# Mutating a minibinder against an ANTAR domain-containing protein

The target was an ANTAR domain-containing protein from Geodermatophilaceae, possibly a single domain of it. Its site was a largely helical surface, with hydrophobic side chains flanked by basic ones. All structures and binding changes described here were computed, and none was measured at the bench.

Target: MSFAEHSLESVLQKVTDLAAGVLPGEPVISVTIVTADRPSTVAASGELARTLDEAQYANSAGPCLEAATTGRPVEVADMGAEPRWAPFPRLAAEQGCRSLLSYPLPPQELISGGLNVYARSHRPLDERTLALAGRFAAYAVVPVSNMYLYESAVARAEHLRAALDSRAVIDQAKGILMERLKLTADQAFSALAQVSMDTNTKVRDIAERFILTGELHQE

Starting binder, 67 residues: MTLAELQDYKIDLQFDLLGYDTDLALLPPGEKKKFREIYRKKMATVRELEKVMAKVRKKEAEEAAKQ

Backbone model:
Amino acid sequence: MSFAEHSLESVLQKVTDLAAGVLPGEPVISVTIVTADRPSTVAASGELARTLDEAQYANSAGPCLEAATTGRPVEVADMGAEPRWAPFPRLAAEQGCRSLLSYPLPPQELISGGLNVYARSHRPLDERTLALAGRFAAYAVVPVSNMYLYESAVARAEHLRAALDSRAVIDQAKGILMERLKLTADQAFSALAQVSMDTNTKVRDIAERFILTGELHQE
Amino acid sequence: MTLAELQDYKIDLQFDLLGYDTDLALLPPGEKKKFREIYRKKMATVRELEKVMAKVRKKEAEEAAKQ
Repeated sequence: MSFAEHSLESVLQKVTDLAAGVLPGEPVISVTIVTADRPSTVAASGELARTLDEAQYANSAGPCLEAATTGRPVEVADMGAEPRWAPFPRLAAEQGCRSLLSYPLPPQELISGGLNVYARSHRPLDERTLALAGRFAAYAVVPVSNMYLYESAVARAEHLRAALDSRAVIDQAKGILMERLKLTADQAFSALAQVSMDTNTKVRDIAERFILTGELHQE
Repeated sequence: MTLAELQDYKIDLQFDLLGYDTDLALLPPGEKKKFREIYRKKMATVRELEKVMAKVRKKEAEEAAKQ
């Protein structure tokens, strides 16, 4: 885990912990993201939140998935009496979750998700609690977006490394630069060569770093 | 200020505090001392808000018990 990835994960953990201390009902908090139709929990203030998230993911149904896909908050005032998504609400109630608020993250390209508030004390969810959850969701979207972009770049670089022999690495970096910056092949190579000369680093190593990070400059 | 307004102000300060370590690391050494002082003042304000909120909650509970 890189320093950047660890720092982003630490911020998301702090968001869930702060939300758990501020929101009513003695809640556990989680943040779900959905990318390419695959949901995952990227931060949680307690294991109960992860367990309840996973139960929804396993059935491809539930209030957190509904909030993420519709972009609208979903409230369950009483898990013991909730008829939607059966049997999830009853199972959650048996584990001590009495109510639920799933608040969607602000819309992002390629990412949907939500902040999930699993209250352990029965408490009516009011307009103020809804507004607070929205503030936490708005704050969380920045580190979530940055984490997703980092993980996506790492996965892409690993796939590419496995698929390429060494002489193709420079050509692949050129292709990405040509597409991203609208450069000719010669201009793309010149950009790599200039960074190589400026940093006293081999062109291949610059190309590999660029493929891995999307950053052309800096070591 | 109402309890809700006090809580909103406290939460605003707490959001500023979430980025402390990252922001501090990005500052030049000569500016870190001033930034730490601003951070300490925000933390002290949060603690004072908690004390005020506790008094307001206690007073509201006492008034409710008399009704």

The binder lay against the site through its first helix. Each mutant was built on, and compared with, the best design so far, called the baseline. Mutations always refer to the binder.

## 1. L18Q

Binder L18 packed against target K14 and Y139. Glutamine was predicted to impair binding, and the mutant had no reliable pose. A polar amide probably suited the aromatic ring and the lysine's hydrocarbon stem less well than leucine.

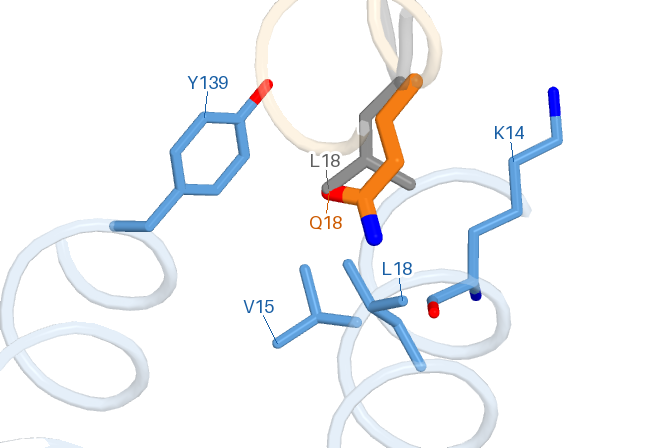
L18Q near target K14, V15, L18 and Y139, with the old side chain gray, the new one orange and target residues blue. These views use one predicted model apiece and draw its polar contacts as dashes; the text counts only contacts that most of the models share.

## 2. I11Q

Binder I11 rested on target V22 and R135. The modelled interface deteriorated with glutamine, leaving the docking uncertain. The valine contact likely needed a nonpolar partner.

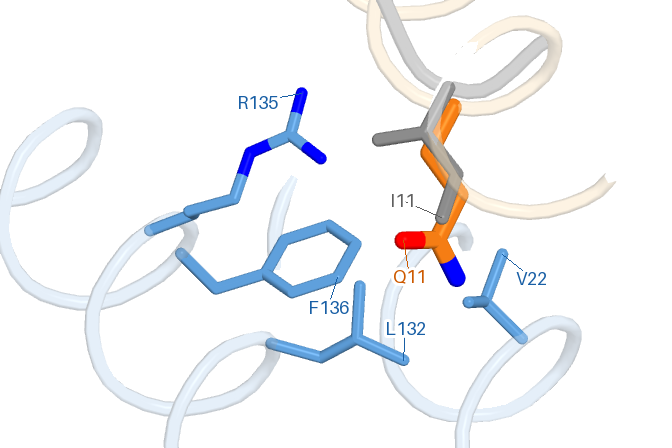
I11Q beside target V22, L132, R135 and F136.

## 3. Q7N + L18T + D21E

Binder Q7 hydrogen-bonded to target R128, binder L18 touched target K14 and Y139, and binder D21 formed a salt bridge with that lysine. The result was a predicted loss, without a dependable pose. Threonine may have repeated glutamine's problem at position 18, though all three contacts were altered at once.

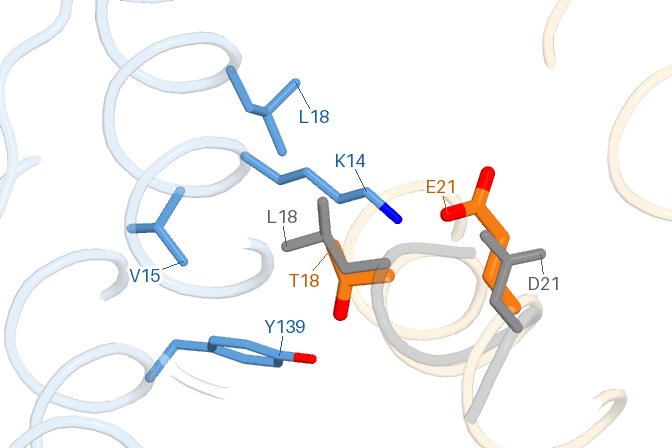
L18T and D21E near target K14, V15, L18 and Y139.

## 4. T22I

Binder T22 had no stable contact with the target. Isoleucine was predicted to improve binding, and this mutant became the baseline.

The new side chain packed on target Y139, V142 and P143, plausibly because exchanging a hydroxyl for more hydrocarbon let it cover this nonpolar patch. The pose also shifted. Binder F15, D21 and L26 gained packing on target L132, K14 and N146, respectively, while binder Q7 lost its hydrogen bond to target R128 and binder D8 its salt bridge to target R135.

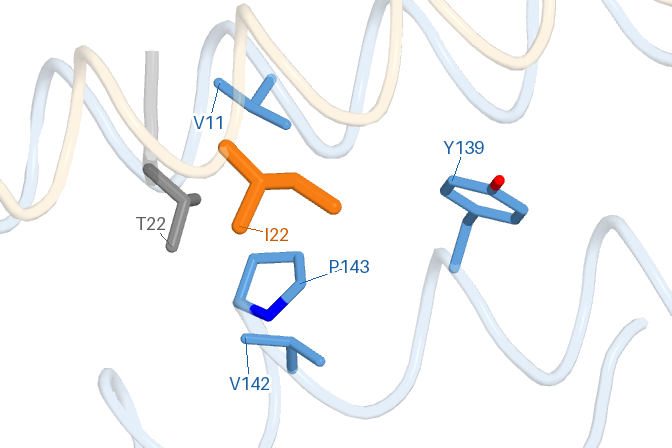
T22I with target V11, Y139, V142 and P143.

## 5. D12H + F15R + G19S

Binder D12 paired with target R135, binder F15 lay against target L132, R135, F136 and Y139, and binder G19 grazed that tyrosine. A large predicted loss followed, with no trustworthy pose. Removing an acid and adding an arginine beside target R135 could have been repulsive, besides costing the aromatic packing.

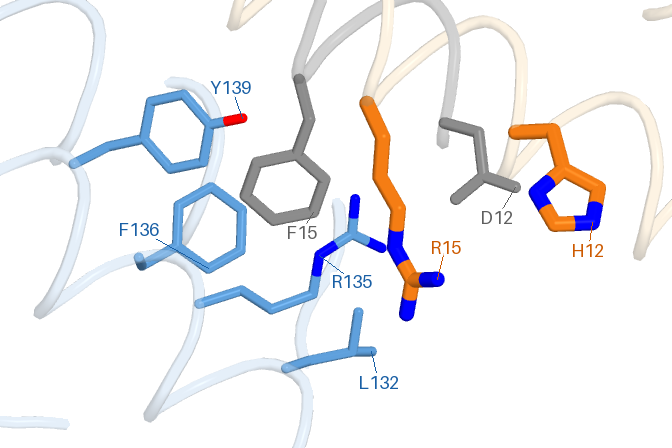
F15R and D12H near target L132, R135, F136 and Y139.

## 6. Q14D + D21E + A25D

Binder Q14 packed on target L18, binder D21 bridged to target K14, and binder A25 brushed target S7, L8 and V11. Together the mutations were predicted to impair binding, and the binder could not be placed with confidence. Two new carboxylates beside nonpolar residues may have been costly to bury.

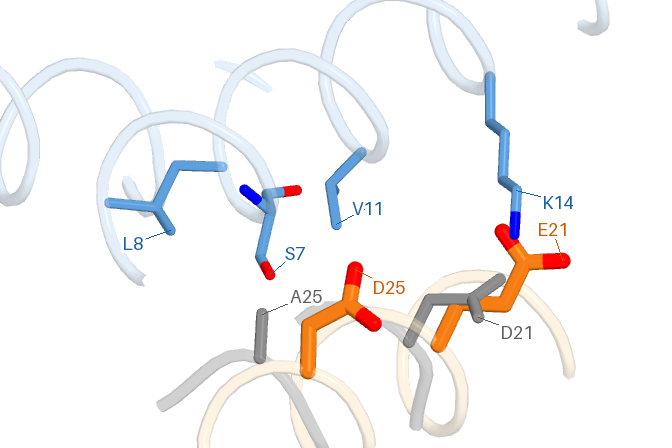
D21E and A25D with target S7, L8, V11 and K14.

## 7. L24M + R40E + K66R

Binder L24, R40 and K66 all lacked steady target contacts. The modelled interface improved, and all three mutations were carried forward. Their side chains still made no lasting contact, and binder F15 lost its packing on target L132, so the contacts did not explain the gain.

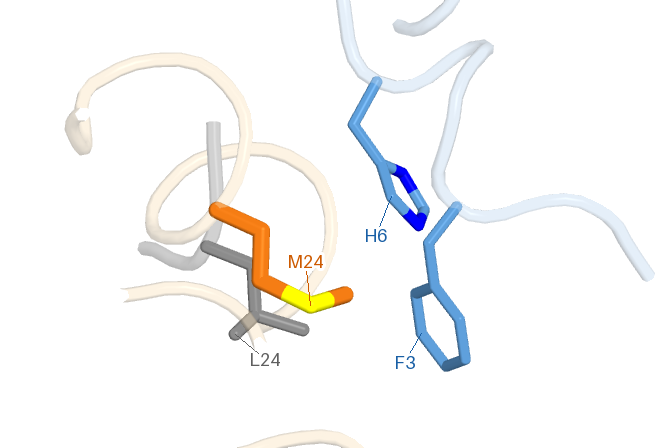
L24M near target F3 and H6.

## 8. D12E + G19I + Y39M

Binder D12 was salt-bridged to target R135, while binder G19 and Y39 only skimmed target Y139 and K14, respectively. Predicted binding fell sharply, and no convincing pose emerged. Isoleucine may have crowded the target tyrosine where glycine had left room, but that mutation was not tested alone.

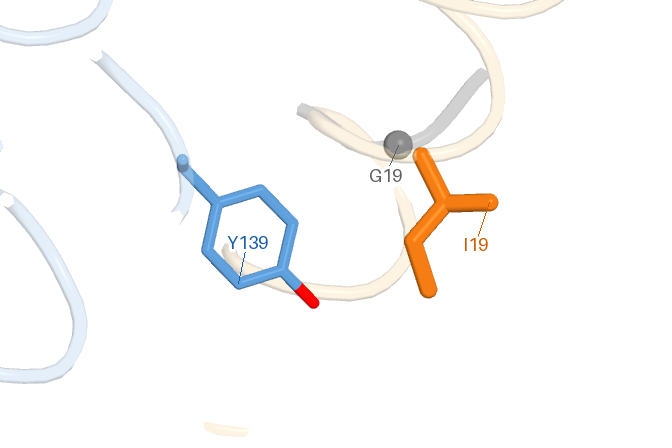
G19I beside target Y139.

## 9. Y9R + K32H + I38T

Binder K32 lightly touched target F3, and binder Y9 and I38 had no regular partner. This mutant gave a predicted gain and became the baseline. None of the new residues contacted the target consistently, leaving the cause unclear.

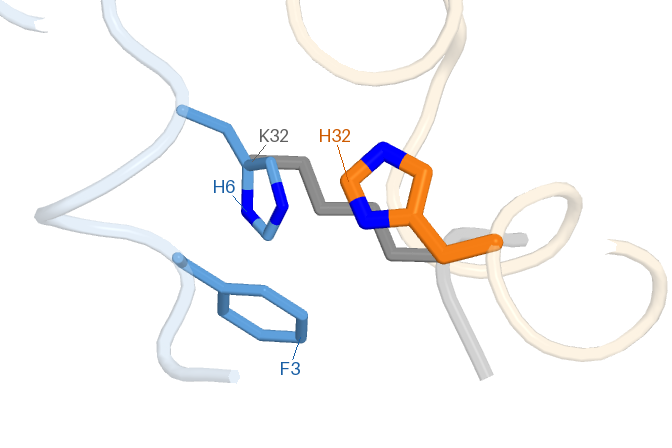
K32H near target F3 and H6.

## 10. L18F + A25S + Y39I

By now binder L18 sat against target K14, V15, L18 and Y139, and binder A25 against target S7 and L8. Binder Y39 just reached target K14. The modelled interface deteriorated severely.

The phenylalanine kept leucine's partners and added target V11, the serine made only glancing contacts, and the isoleucine made no steady ones. Binder Q7 and F15 gained hydrogen bonds to target R128 and Y139, but binder I22, L26 and P29 lost packing on target Y139, N146 and F3, respectively. The bulkier ring may have disturbed the fit further along the helix.

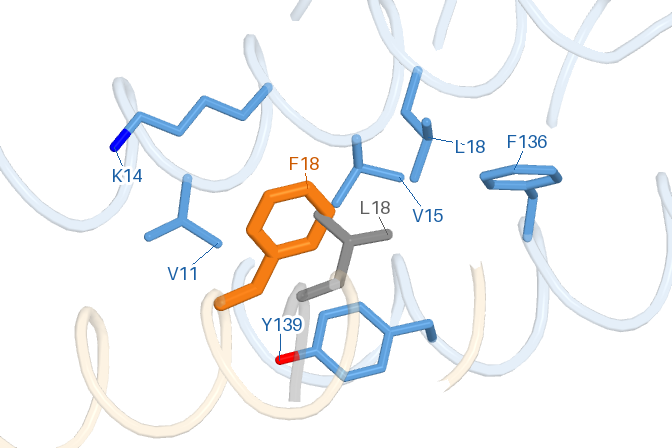
L18F among target V11, K14, V15, L18, F136 and Y139.

## 11. D12I + I22R + Y39Q

Binder D12 paired with target R135, binder I22 covered target Y139, V142 and P143, and binder Y39 grazed target K14. The predicted loss was large and the pose unresolved. Isoleucine could not form the salt bridge, and arginine brought charge to a nonpolar patch; either might have been responsible.

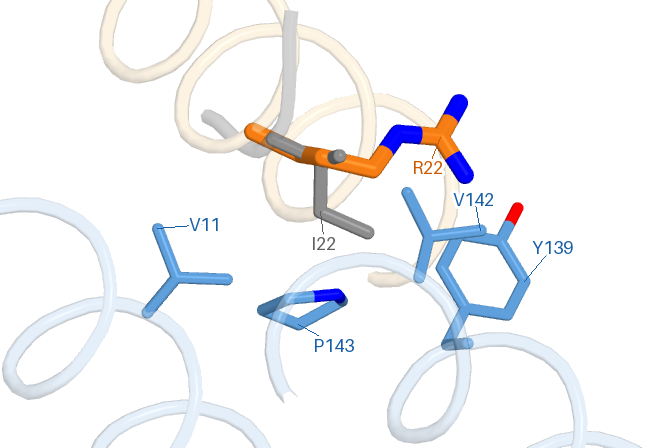
I22R with target V11, Y139, V142 and P143.

## 12. K41E

Binder K41, on the second helix, had no persistent target contact. Reversing its charge left predicted binding essentially unchanged, and the baseline stayed. The glutamate found no partner either, consistent with a position outside the interface.

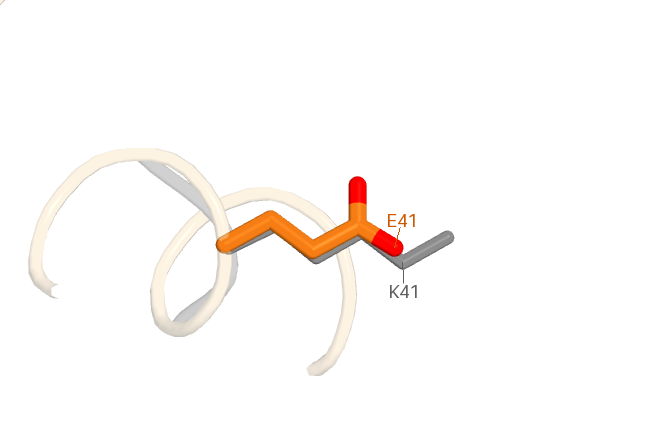
K41E, with no target residue close enough to draw.

## 13. I22L + M24F + P29L

Binder I22 packed on target Y139, V142 and P143, binder P29 in the loop touched target F3, and binder M24 had no steady partner. These mutations were predicted to impair binding greatly.

Leucine 22 touched only target V11 and V142, and neither of the other new residues held a contact. Isoleucine's branching may have fitted the patch better, although losing the proline could also have loosened the loop.

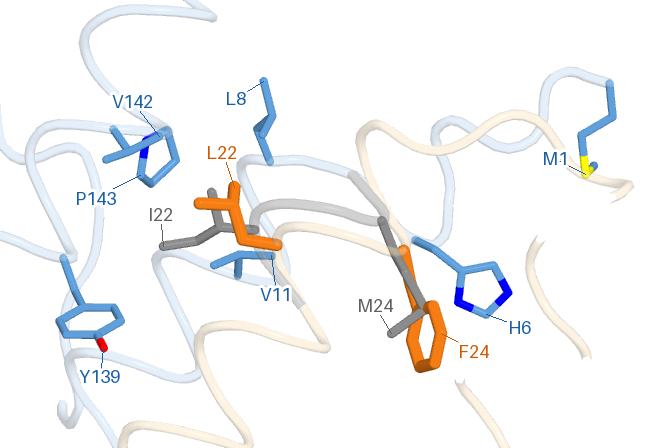
I22L and M24F near target M1, H6, L8, V11, Y139, V142 and P143.

## 14. F15D

Binder F15 lay against target R135, F136 and Y139. Aspartate alone produced a large predicted loss, with no credible pose. Despite the nearby arginine, a short acid apparently could not replace the ring's broad packing surface.

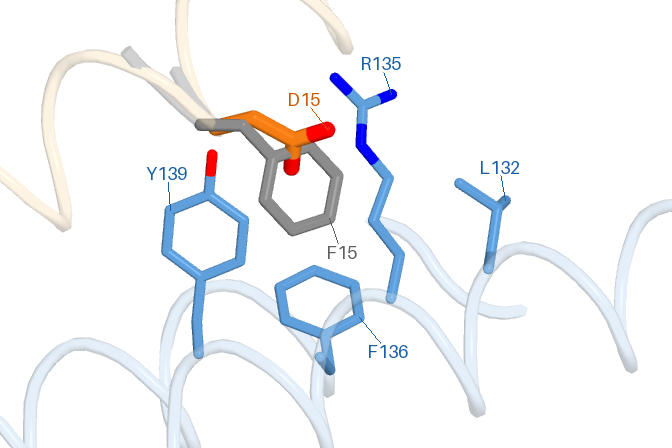
F15D near target L132, R135, F136 and Y139.

## 15. D12E + M24R + H32N

Binder D12 formed its salt bridge with target R135, whereas binder M24 and H32 had no firm contacts. The modelled interface deteriorated. Glutamate kept the bridge, asparagine remained unpaired, and binder F15 regained target L132. The new arginine, however, came close to target K14, making repulsion a plausible cause.

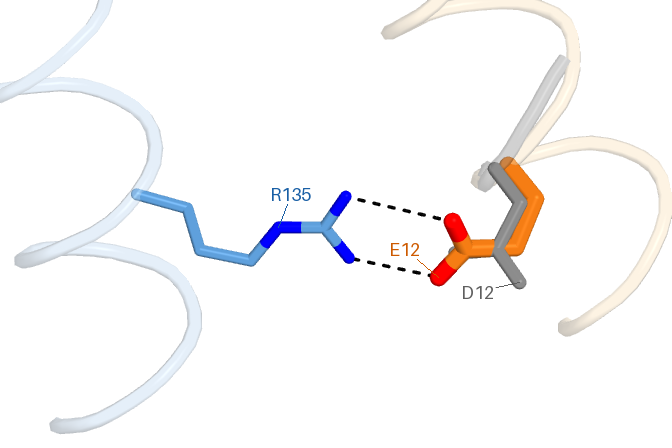
D12E beside target R135.

## 16. D12N + M24V + A25L

Binder D12 bridged to target R135, binder A25 packed on target S7 and L8, and binder M24 had no stable partner. The mutant was predicted to bind far less well.

Asparagine reduced the salt bridge to a hydrogen bond, and valine made no steady contact. Leucine additionally reached target V11, but binder L26 and P29 came off target L8 and F3. Both the lost charge and crowding at position 25 could have contributed.

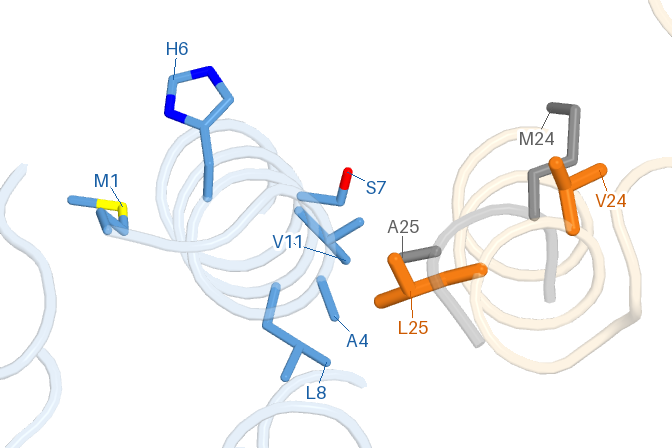
A25L and M24V near target M1, A4, H6, S7, L8 and V11.

## 17. L17I + K41E + M53E

Binder L17, K41 and M53 made no sustained target contacts. The combination was predicted to improve binding and became the baseline.

The replacements made none either. Binder K42 approached the like-charged target K14, and binder L26 and P29 lost packing on target L8 and F3, none of which explained a gain. Since K41E alone had been neutral, the benefit probably required at least one of the other mutations.

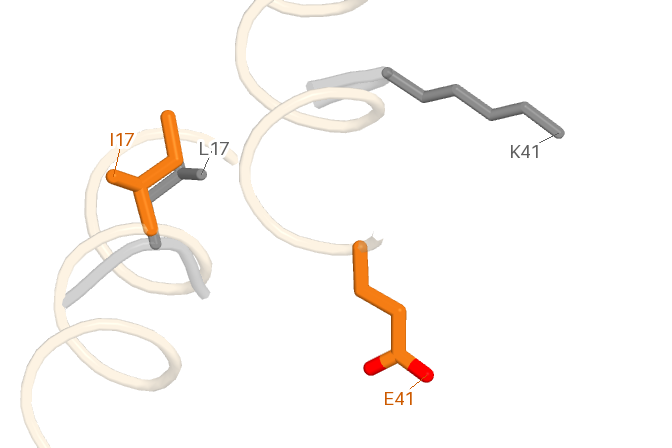
L17I and K41E, with no target residue near enough to draw.

## 18. L18M + D21K + I22V

Binder L18 packed on target K14, V15, L18 and Y139, binder D21 paired with that lysine, and binder I22 touched target V11, Y139, V142 and P143. A large predicted loss resulted, and the pose was uncertain. D21K set a positive charge opposite target K14, while the other mutations reshaped two packing residues, so several causes were possible.

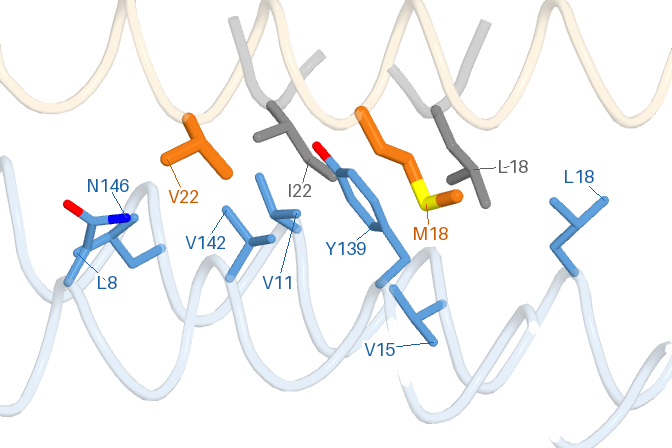
L18M and I22V with target L8, V11, V15, L18, Y139, V142 and N146.

## The resulting design

Mutant 17 was the best overall, with a confidently modelled interface and much better predicted binding than the starting binder. It carried Y9R + L17I + T22I + L24M + K32H + I38T + R40E + K41E + M53E + K66R.

Final binder: MTLAELQDRKIDLQFDILGYDIDMALLPPGEHKKFRETYEEKMATVRELEKVEAKVRKKEAEEAARQ

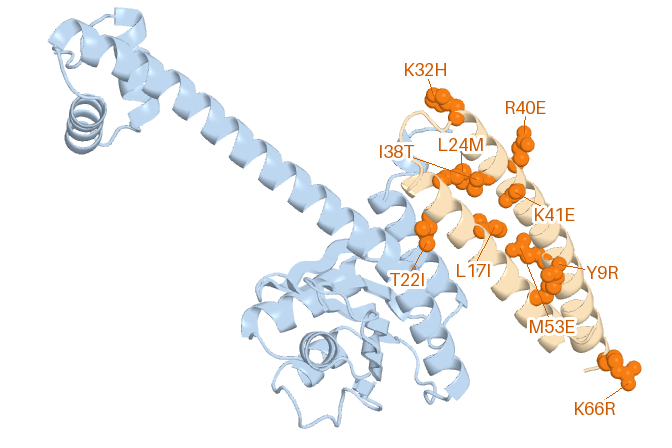
The final complex, with the target pale blue, the binder pale orange and side chains that differ from the start as orange spheres.

## What the target wants

The predictions favored a hydrophobic stripe along the binder's first helix: I11 on target V22, aromatic F15 on target R135, F136 and Y139, L18 on target K14, V15, L18 and Y139, and I22 on target V11, Y139, V142 and P143. Single mutations supported nonpolar side chains at all four positions. Around the stripe, binder Q14 packed on target L18, binder L26 on target N146, and binder M24 and F35 on target H6.

The favored design also kept acids opposite the basic residues, with binder D8, D12 and D21 pairing with target R128, R135 and K14, respectively.

The predictions argued against polar or charged residues in the stripe. More tentatively, because the evidence came from combined mutations, they disfavored removing the acid at binder position 12, adding bulk at 18, 19 or 25, and placing positive charge at 21 or 24, near target K14.